# Mutating a minibinder against a Virgisporangium zinc-ribbon protein

The target was a zinc-ribbon 15 domain-containing protein from Virgisporangium. Its binding site consisted mostly of strands, rich in aromatic and aliphatic side chains, with several polar and basic residues.

Target sequence: MILFGYRQSVKELARLMMQCRSCGMQGWQVVYRVLTWFTLFFIPVLPLWVSRKQQCGTCGITQKVSKEEADAMVAHAANAPRY

Starting binder, with 83 residues and four helices: GDGPFSKKSAKAFLKTIKKMSEDEFKKAVEAVLKEAGAEEDEKDAEKKAEKIFSKVYKFAKKAAEKDDEEAFMEFIEAIIEEL

Here is the predicted structure of the unmutated complex.
Amino acid sequence: MILFGYRQSVKELARLMMQCRSCGMQGWQVVYRVLTWFTLFFIPVLPLWVSRKQQCGTCGITQKVSKEEADAMVAHAANAPRY
Amino acid sequence: GDGPFSKKSAKAFLKTIKKMSEDEFKKAVEAVLKEAGAEEDEKDAEKKAEKIFSKVYKFAKKAAEKDDEEAFMEFIEAIIEEL
């Protein structure tokens, strides 16, 4: 008997201090991915698809973003000066 | 960085896949894809998953012959980066 199903995992990709498009406040915008996995015997073994999202740390709004938008934010975070 | 996918999980999966036919694996993945369902903007990723399960099965069988769970993990991580 084979037990199979799916589950999700979340990984933060980047965060940037910037103006929120929804609330207008400066604050952390956190970009993360939600990866849906096929599981066998509760073991995640095959990635099925990815949903990418941006959440505002100030107002809490969450918006779906494209792969290109997420990649751009990751690149900007990697080049941001450290204070 | 620890997602739900680990060396221990990969090892367990490789032992399991030795006992599965490709058709059994395909049917299980198809059942989960039908049940889980991607949102409309994720349909391309869902179609990619349907196309890659044969590659995953074949790679897993080859990795299992060599007890090379790290090669399988690297393969899966590459798939995630493309999603």
């Amino acid at each position: 008997m084979i037990l199979f199903g799916y589950r999700q995992s979340v990984k933060e990709l980047a965060r940037l201090m910037m103006q929120c498009r929804s609330c207008g406040m400066q604050g952390w915008q956190v970009v993360y991915r939600v990866l849906t996995w096929f599981t066998l015997f509760f073991i995640p073994v095959l990635p099925l698809w990815v949903s990418r999202k941006q959440q505002c740390g100030t107002c809490g709004i969450t918006q779906k973003v494209s792969k290109e938008e997420a990649d751009a934010m990751v690149a900007h975070a990697a080049n941001a000066p450290r204070y | 960085g620890d997602g739900p996918f680990s060396k221990k999980s990969a090892k367990a999966f490789l032992k399991t896949i030795k006992k599965m036919s490709e058709d059994e694996f395909k049917k299980a993945v198809e059942a989960v894809l039908k049940e889980a369902g991607a949102e409309e903007d994720e349909k391309d990723a869902e179609k990619k998953a349907e196309k890659i399960f044969s590659k995953v099965y074949k790679f897993a069988k080859k990795a299992a012959e060599k007890d090379d769970e790290e090669a399988f993990m690297e393969f899966i991580e590459a798939i995630i980066e493309e999603l």

All structures and outcomes below are model predictions, untested by experiment. Each mutant was made from and compared with the reference, the best binder so far, and its mutations were carried forward only where stated.

## Val29Leu, Val32Trp and Glu35Phe

In binder helix 2, Val29 touched target Phe38 and Leu46, Val32 lay against Phe4, Gly5, Tyr6 and Phe38, and Glu35 met Tyr6. Enlarging all three gave a far poorer predicted binder. It could not be placed reliably on the target, perhaps because this closely fitted face had no room for the bulk.

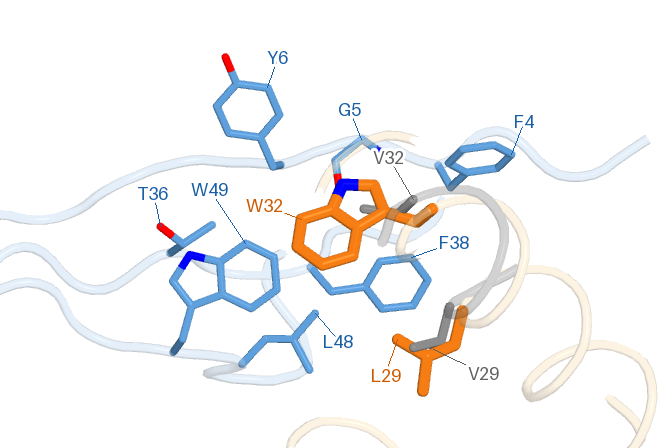
Val32Trp and Val29Leu near target Phe4, Tyr6 and Phe38, with old side chains gray, new ones orange and target residues blue. The close-ups each come from a single predicted structure, whose polar contacts are dashed; only those that persist from model to model count as bonds in the text.

## Ala36Met

Ala36, also in helix 2, sat against target Tyr6 and Trp49. With methionine there, the mutant was inferior by the score. Met36 kept Trp49 but exchanged Tyr6 for target Thr36, and binder Val29 and Leu33 lost contacts. A small side chain probably let the helix sit closer.

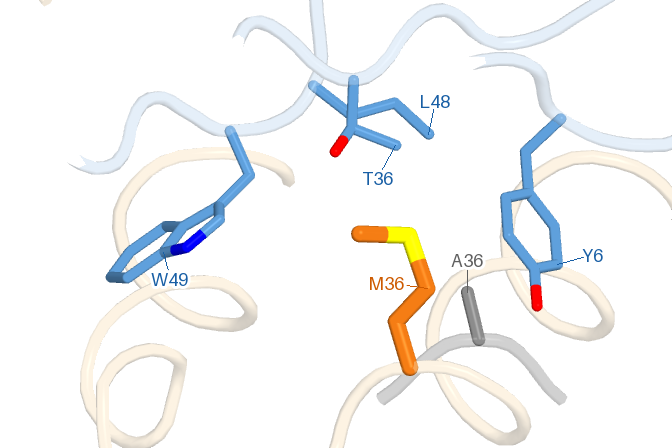
Ala36Met beside target Tyr6, Thr36 and Trp49.

## Phe13Trp, Ile52Tyr and Ile80Phe

Larger aromatics replaced Phe13 (helix 1, on target Leu40 and Val45), Ile52 (helix 3, on Leu46) and Ile80 (helix 4, on Leu35, Trp37 and Pro47). By the model, this mutant was less likely to bind. Trp13 kept its partners, but Tyr52 only grazed the target and Phe80 lost Pro47, suggesting a poorer match of shapes.

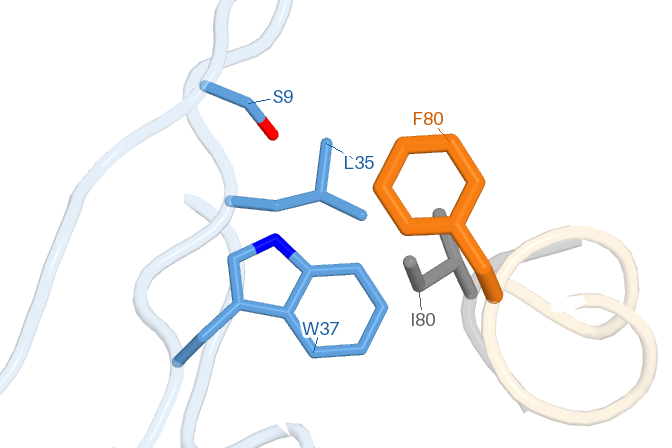
Ile80Phe near target Leu35 and Trp37, with the old binder laid onto the new pose.

## Phe13Val and Ala38Ile

Phe13, on target Leu40 and Val45, was shortened, while Ala38, in helix 2 against target Trp49, was enlarged. The result was a poorer predicted binder. Val13 lost Leu40, and Ile38 added target Thr36 as binder Leu33 and Ala36 left Trp49. Either lost packing or a displaced helix could have been responsible.

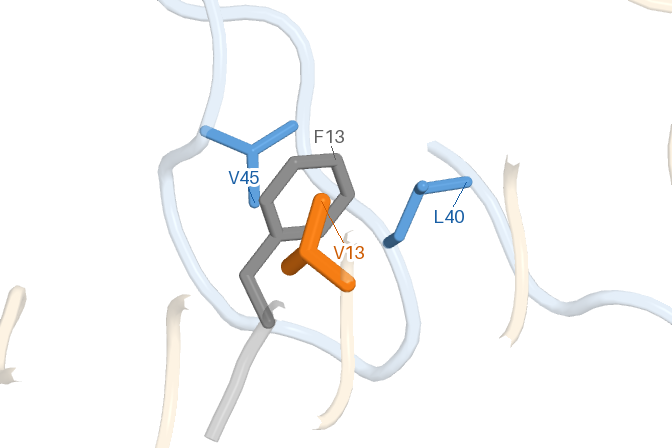
Phe13Val beside target Leu40 and Val45.

## Ile52Leu and Phe53Tyr

These conservative mutations lay in helix 3, where Ile52 rested on target Leu46 and Phe53 brushed it. The mutant was about equal by the score. Neither new residue held a lasting contact, so the old contacts probably contributed little.

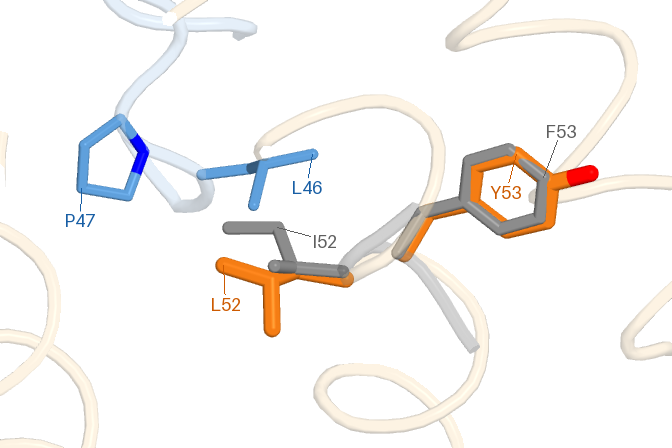
Ile52Leu and Phe53Tyr near target Leu46 and Pro47.

## Phe25His, Ile76Gln and Leu83Arg

Polar residues replaced Phe25 (helix 2, on target Phe38 and Leu40), Ile76 (helix 4, on Trp37 and Pro47) and the terminal Leu83 (on Pro47, Trp49 and Val50). Binding became far less likely, by the model. No dependable complex emerged. Burying polar groups against nonpolar ones may have been costly, although no single mutation could be blamed.

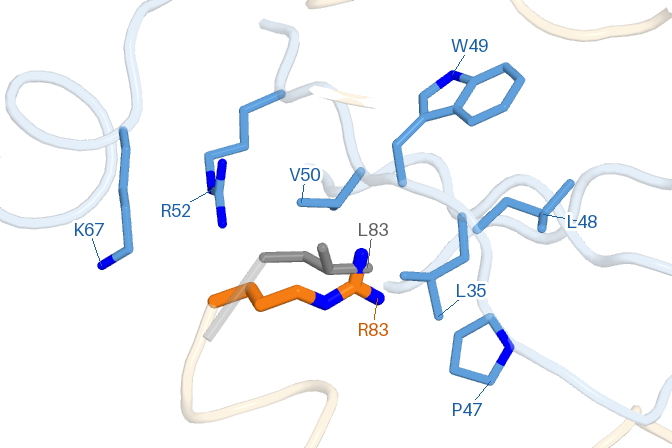
Leu83Arg near target Pro47, Trp49, Val50 and Arg52.

## Leu33Val and Leu83Gln

Leu33 in helix 2 touched target Leu48 and Trp49, while Leu83 touched Pro47, Trp49 and Val50 and made a backbone hydrogen bond to target Arg52. The mutant was a better predicted binder and became the reference. Val33 kept its partners, Gln83 retained Val50 and Arg52, and binder Glu40 gained a hydrogen bond to target Tyr6. Helix 2 may have settled differently, or the chain end may have suited a polar residue.

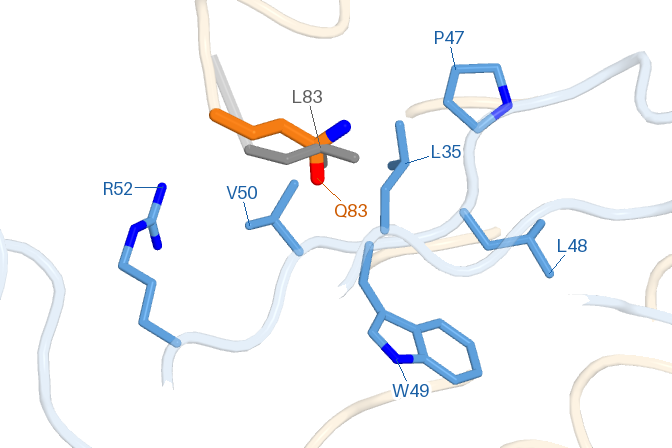
Leu83Gln near target Pro47, Val50 and Arg52.

## Asp41Tyr and Ala45Phe

Aromatics replaced loop residue Asp41, which made a backbone hydrogen bond to target Lys64, and Ala45, in helix 3 against target Trp49. By the score, the pair was far inferior. Phe45 still touched Trp49, but Tyr41 lost its bond and binder Glu40 left target Tyr6. The rings plausibly disturbed the loop's fit.

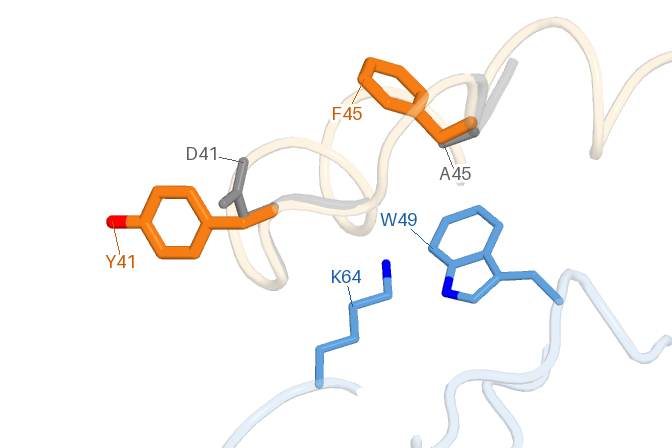
Ala45Phe and Asp41Tyr near target Trp49 and Lys64.

## Glu42Arg and Ala45Met

Loop residue Glu42 formed a salt bridge with target Lys64 and a hydrogen bond to Ser51, and like Ala45 it touched target Trp49. Mutating both produced a much poorer predicted binder. Met45 reached target Leu48 as well as Trp49, but Arg42 found no stable partner. Charge reversal beside a lysine was a likely cost, possibly compounded by crowding.

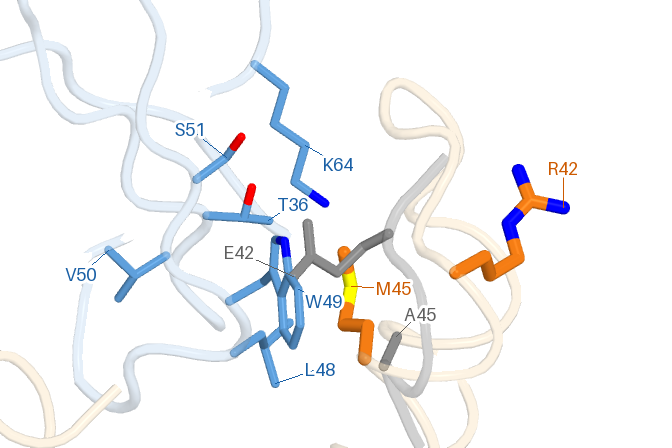
Glu42Arg and Ala45Met near target Trp49, Ser51 and Lys64.

## Ala12Glu

Ala12 in helix 1 only skimmed target Ile43. Introducing glutamate left predicted binding essentially unchanged. Glu12 made the same marginal contact, suggesting that its charge could stay in solvent.

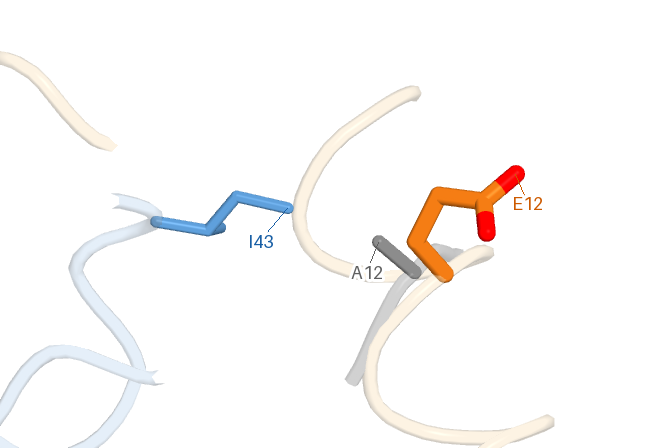
Ala12Glu beside target Ile43.

## Glu40Asp, Asp41Glu and Ala45Leu

Glu40, ending helix 2, hydrogen-bonded to target Tyr6 and Gln8, while Asp41 met target Lys64 and Ala45 met Trp49. The mutations preserved charge, yet the mutant was inferior by the score. Asp40 bonded to Trp49 instead, Glu41 lost Lys64, and Leu45 stayed on Trp49. Side-chain length appeared to matter in this region.

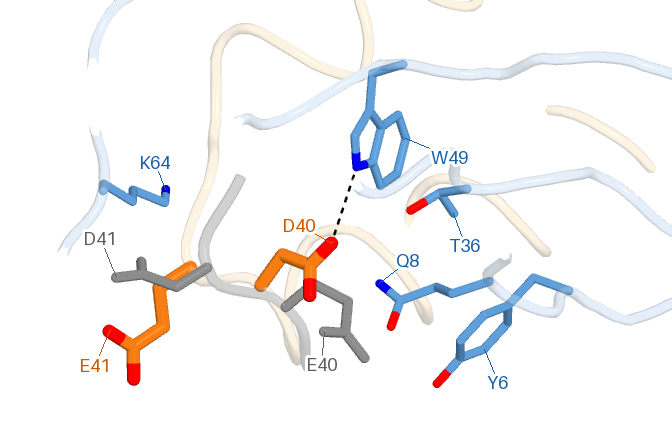
Glu40Asp and Asp41Glu near target Tyr6, Gln8, Trp49 and Lys64.

## Phe53Met and Ile79Asn

Phe53 lightly touched target Leu46, and Ile79 in helix 4 grazed target Pro47. Their replacement made binding less likely, by the model. Neither new residue engaged the target, and binder Met20 and Phe25 lost target Phe4 and Phe38, respectively. Such distant changes hinted at disturbed packing within the binder.

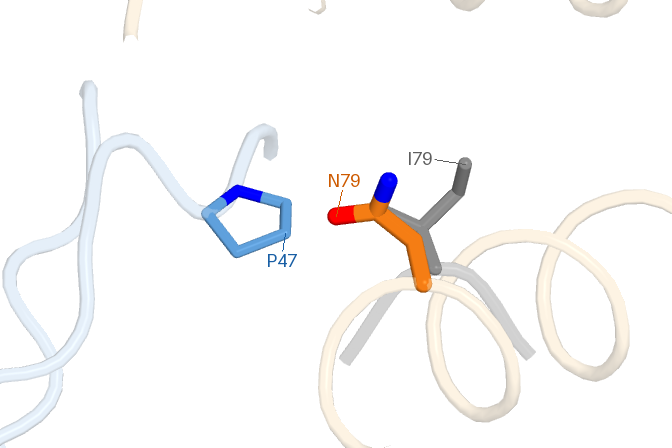
Ile79Asn beside target Pro47.

## Ala12Val, Ile52Gln and Ile76Leu

Before mutation, Ala12 brushed target Ile43, Ile52 touched Leu46, and Ile76 touched Trp37 and Pro47. The mutant was a comparable predicted binder. Val12 rested on Ile43, while Gln52 and Leu76 each contacted only Pro47. Small gains and losses may have cancelled.

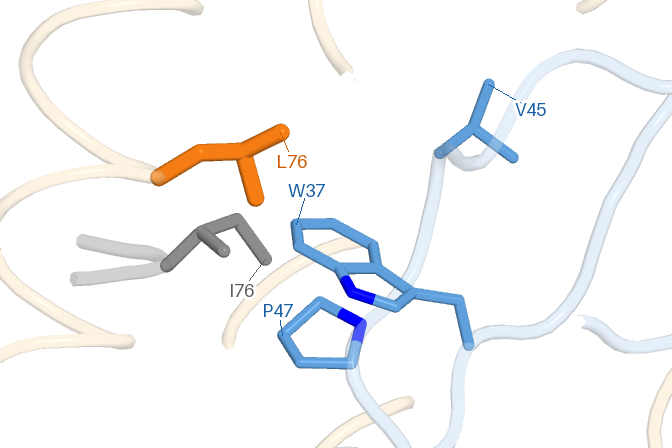
Ile76Leu near target Trp37, Val45 and Pro47.

## Pro4Gly, Val29Ala and Val56Ala

Smaller residues replaced Pro4 (N-terminal loop, on target Ser9, Trp37 and Pro44), Val29 (on Phe38 and Leu46) and Val56 (helix 3, on Leu46). This mutant proved inferior by the score. Gly4 kept only a faint contact with Pro44, and Ala29 lost Leu46, although Ala56 retained it. Reduced packing and a more flexible loop were plausible causes.

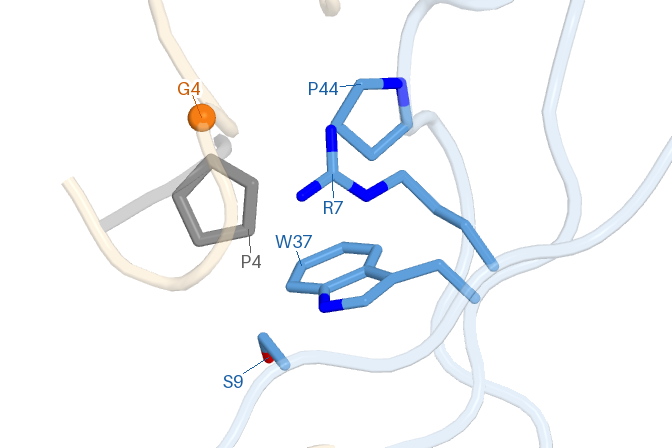
Pro4Gly near target Ser9, Trp37 and Pro44.

## Gly3Asp

Gly3, in the N-terminal loop, had no persistent partner on the target. Aspartate made the mutant more likely to bind, by the model, and it became the reference. Asp3 formed a salt bridge with target Arg33, hydrogen-bonded to Ser9 and lay against Trp37. The gain belonged to this mutation alone, probably because its carboxylate complemented the nearby positive charge and hydroxyl.

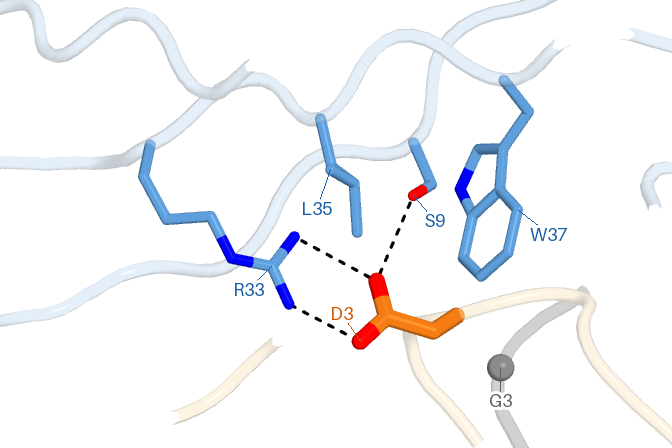
Gly3Asp beside target Ser9, Arg33 and Trp37.

## Asp2Pro, Phe13Leu and Ile76Thr

Loop residue Asp2 skimmed target Ser9, Val10 and Lys11. Phe13 now touched target Val45 and Leu46, and Ile76 touched Trp37 and Pro47. The triple mutant was superior by the score and became the reference. Pro2 had no stable contact, Leu13 kept Val45 and Thr76 kept Pro47, while binder Met20 and Phe25 gained target Phe4 and Leu46, respectively. Proline may have stiffened the loop, but the contacts did not clearly explain the gain.

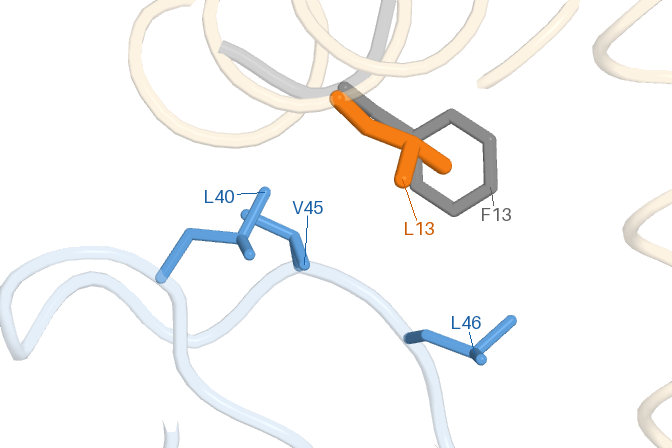
Phe13Leu near target Leu40, Val45 and Leu46.

## Glu42Asp

In this reference, Glu42 touched only target Trp49. Shortening it left the mutant about as likely to bind, by the model. Asp42 added a hydrogen bond to Trp49 and a salt bridge with target Lys64, whose benefit may have been offset by the cost of shedding water.

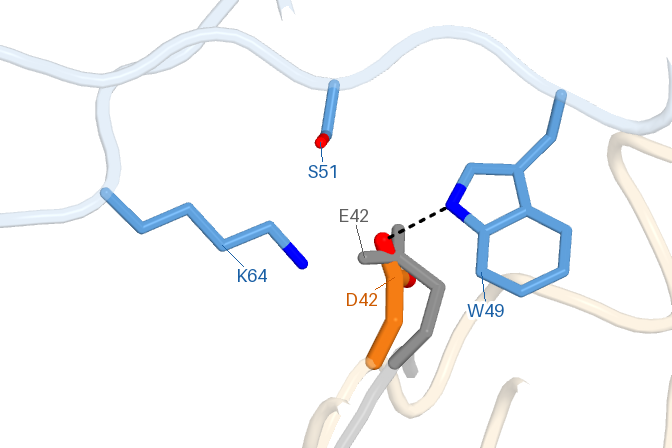
Glu42Asp near target Trp49, Ser51 and Lys64.

## Asp41Trp and Glu42Met

Hydrophobic residues replaced Asp41, with its backbone hydrogen bond to target Lys64, and Glu42, on target Trp49. A far poorer predicted binder resulted. Met42 kept Trp49, but Trp41 held no contact. Removing both acids near the target's lysine probably weakened electrostatic attraction.

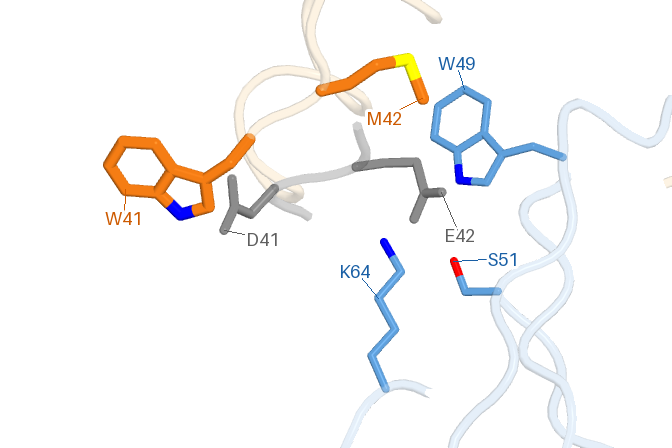
Glu42Met and Asp41Trp near target Trp49, Ser51 and Lys64.

## Val29Ala, Glu39Lys and Ala45Leu

Val29 touched target Phe38 and Leu46, Glu39 in helix 2 hydrogen-bonded to and lay against target Tyr6, and Ala45 met Trp49. Together, the mutations made binding much less likely, by the model. Ala29 only grazed Phe38, Lys39 kept just the hydrogen bond, and Leu45 remained on Trp49. Lost packing, reversed charge and crowding could each have contributed.

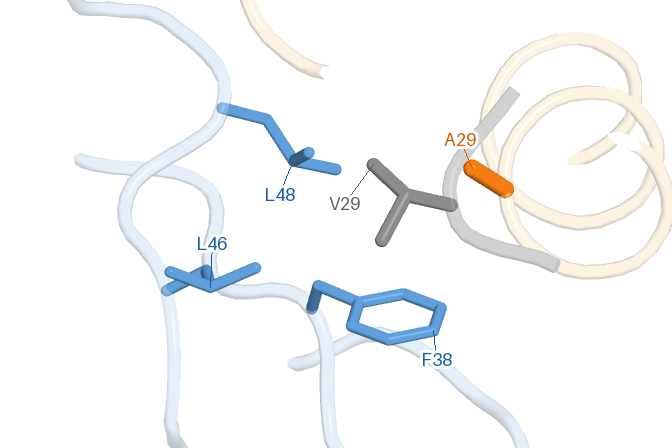
Val29Ala near target Phe38, Leu46 and Leu48.

## Asp2Pro, Gly3Asp, Phe13Leu, Leu33Val, Ile76Thr and Leu83Gln together

The best design carried these six mutations. It was a far better predicted binder than the starting design, with a confidently modelled interface.

Final sequence: GPDPFSKKSAKALLKTIKKMSEDEFKKAVEAVVKEAGAEEDEKDAEKKAEKIFSKVYKFAKKAAEKDDEEAFMEFTEAIIEEQ

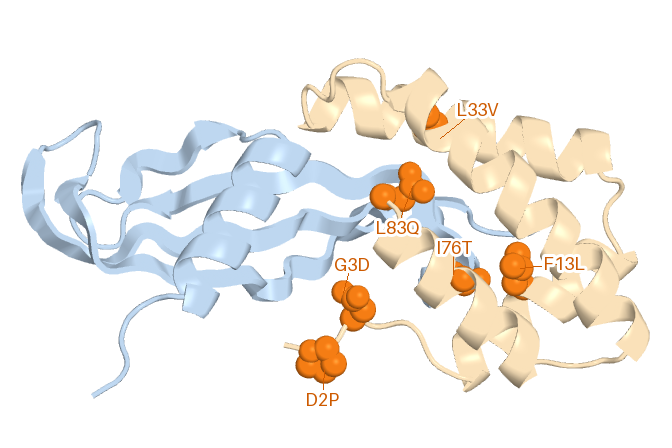
The final complex, with the target pale blue, the binder pale orange and the mutated side chains as orange spheres.

## What the target wants from a binder

The predictions favored a closely fitted hydrophobic face. Binder Phe25, Val29, Val32 and Val33 covered target Phe4, Tyr6, Phe38, Leu46 and Leu48, while binder Pro4, Phe5 and Ile80 gathered around target Trp37. Alanine suited binder positions 36 and 45, beside target Trp49. Methionine at 36 was unfavorable alone, and every mutant enlarged at 45 fared worse, although each carried other mutations.

The model also favored well-placed acids: most clearly Asp3, facing target Arg33 and Ser9, and also binder residues 39 to 42, near target Tyr6, Gln8 and Lys64. Either acid served at 42. Binder positions 12, 52, 76 and 83 accepted certain polar residues.

The changes to avoid, inferred mostly from combined mutations, were adding bulk along the contact face of helix 2, trimming Pro4 or Val29, making several hydrophobic contacts polar at once, and replacing the acids at 41 and 42 with hydrophobic or basic residues.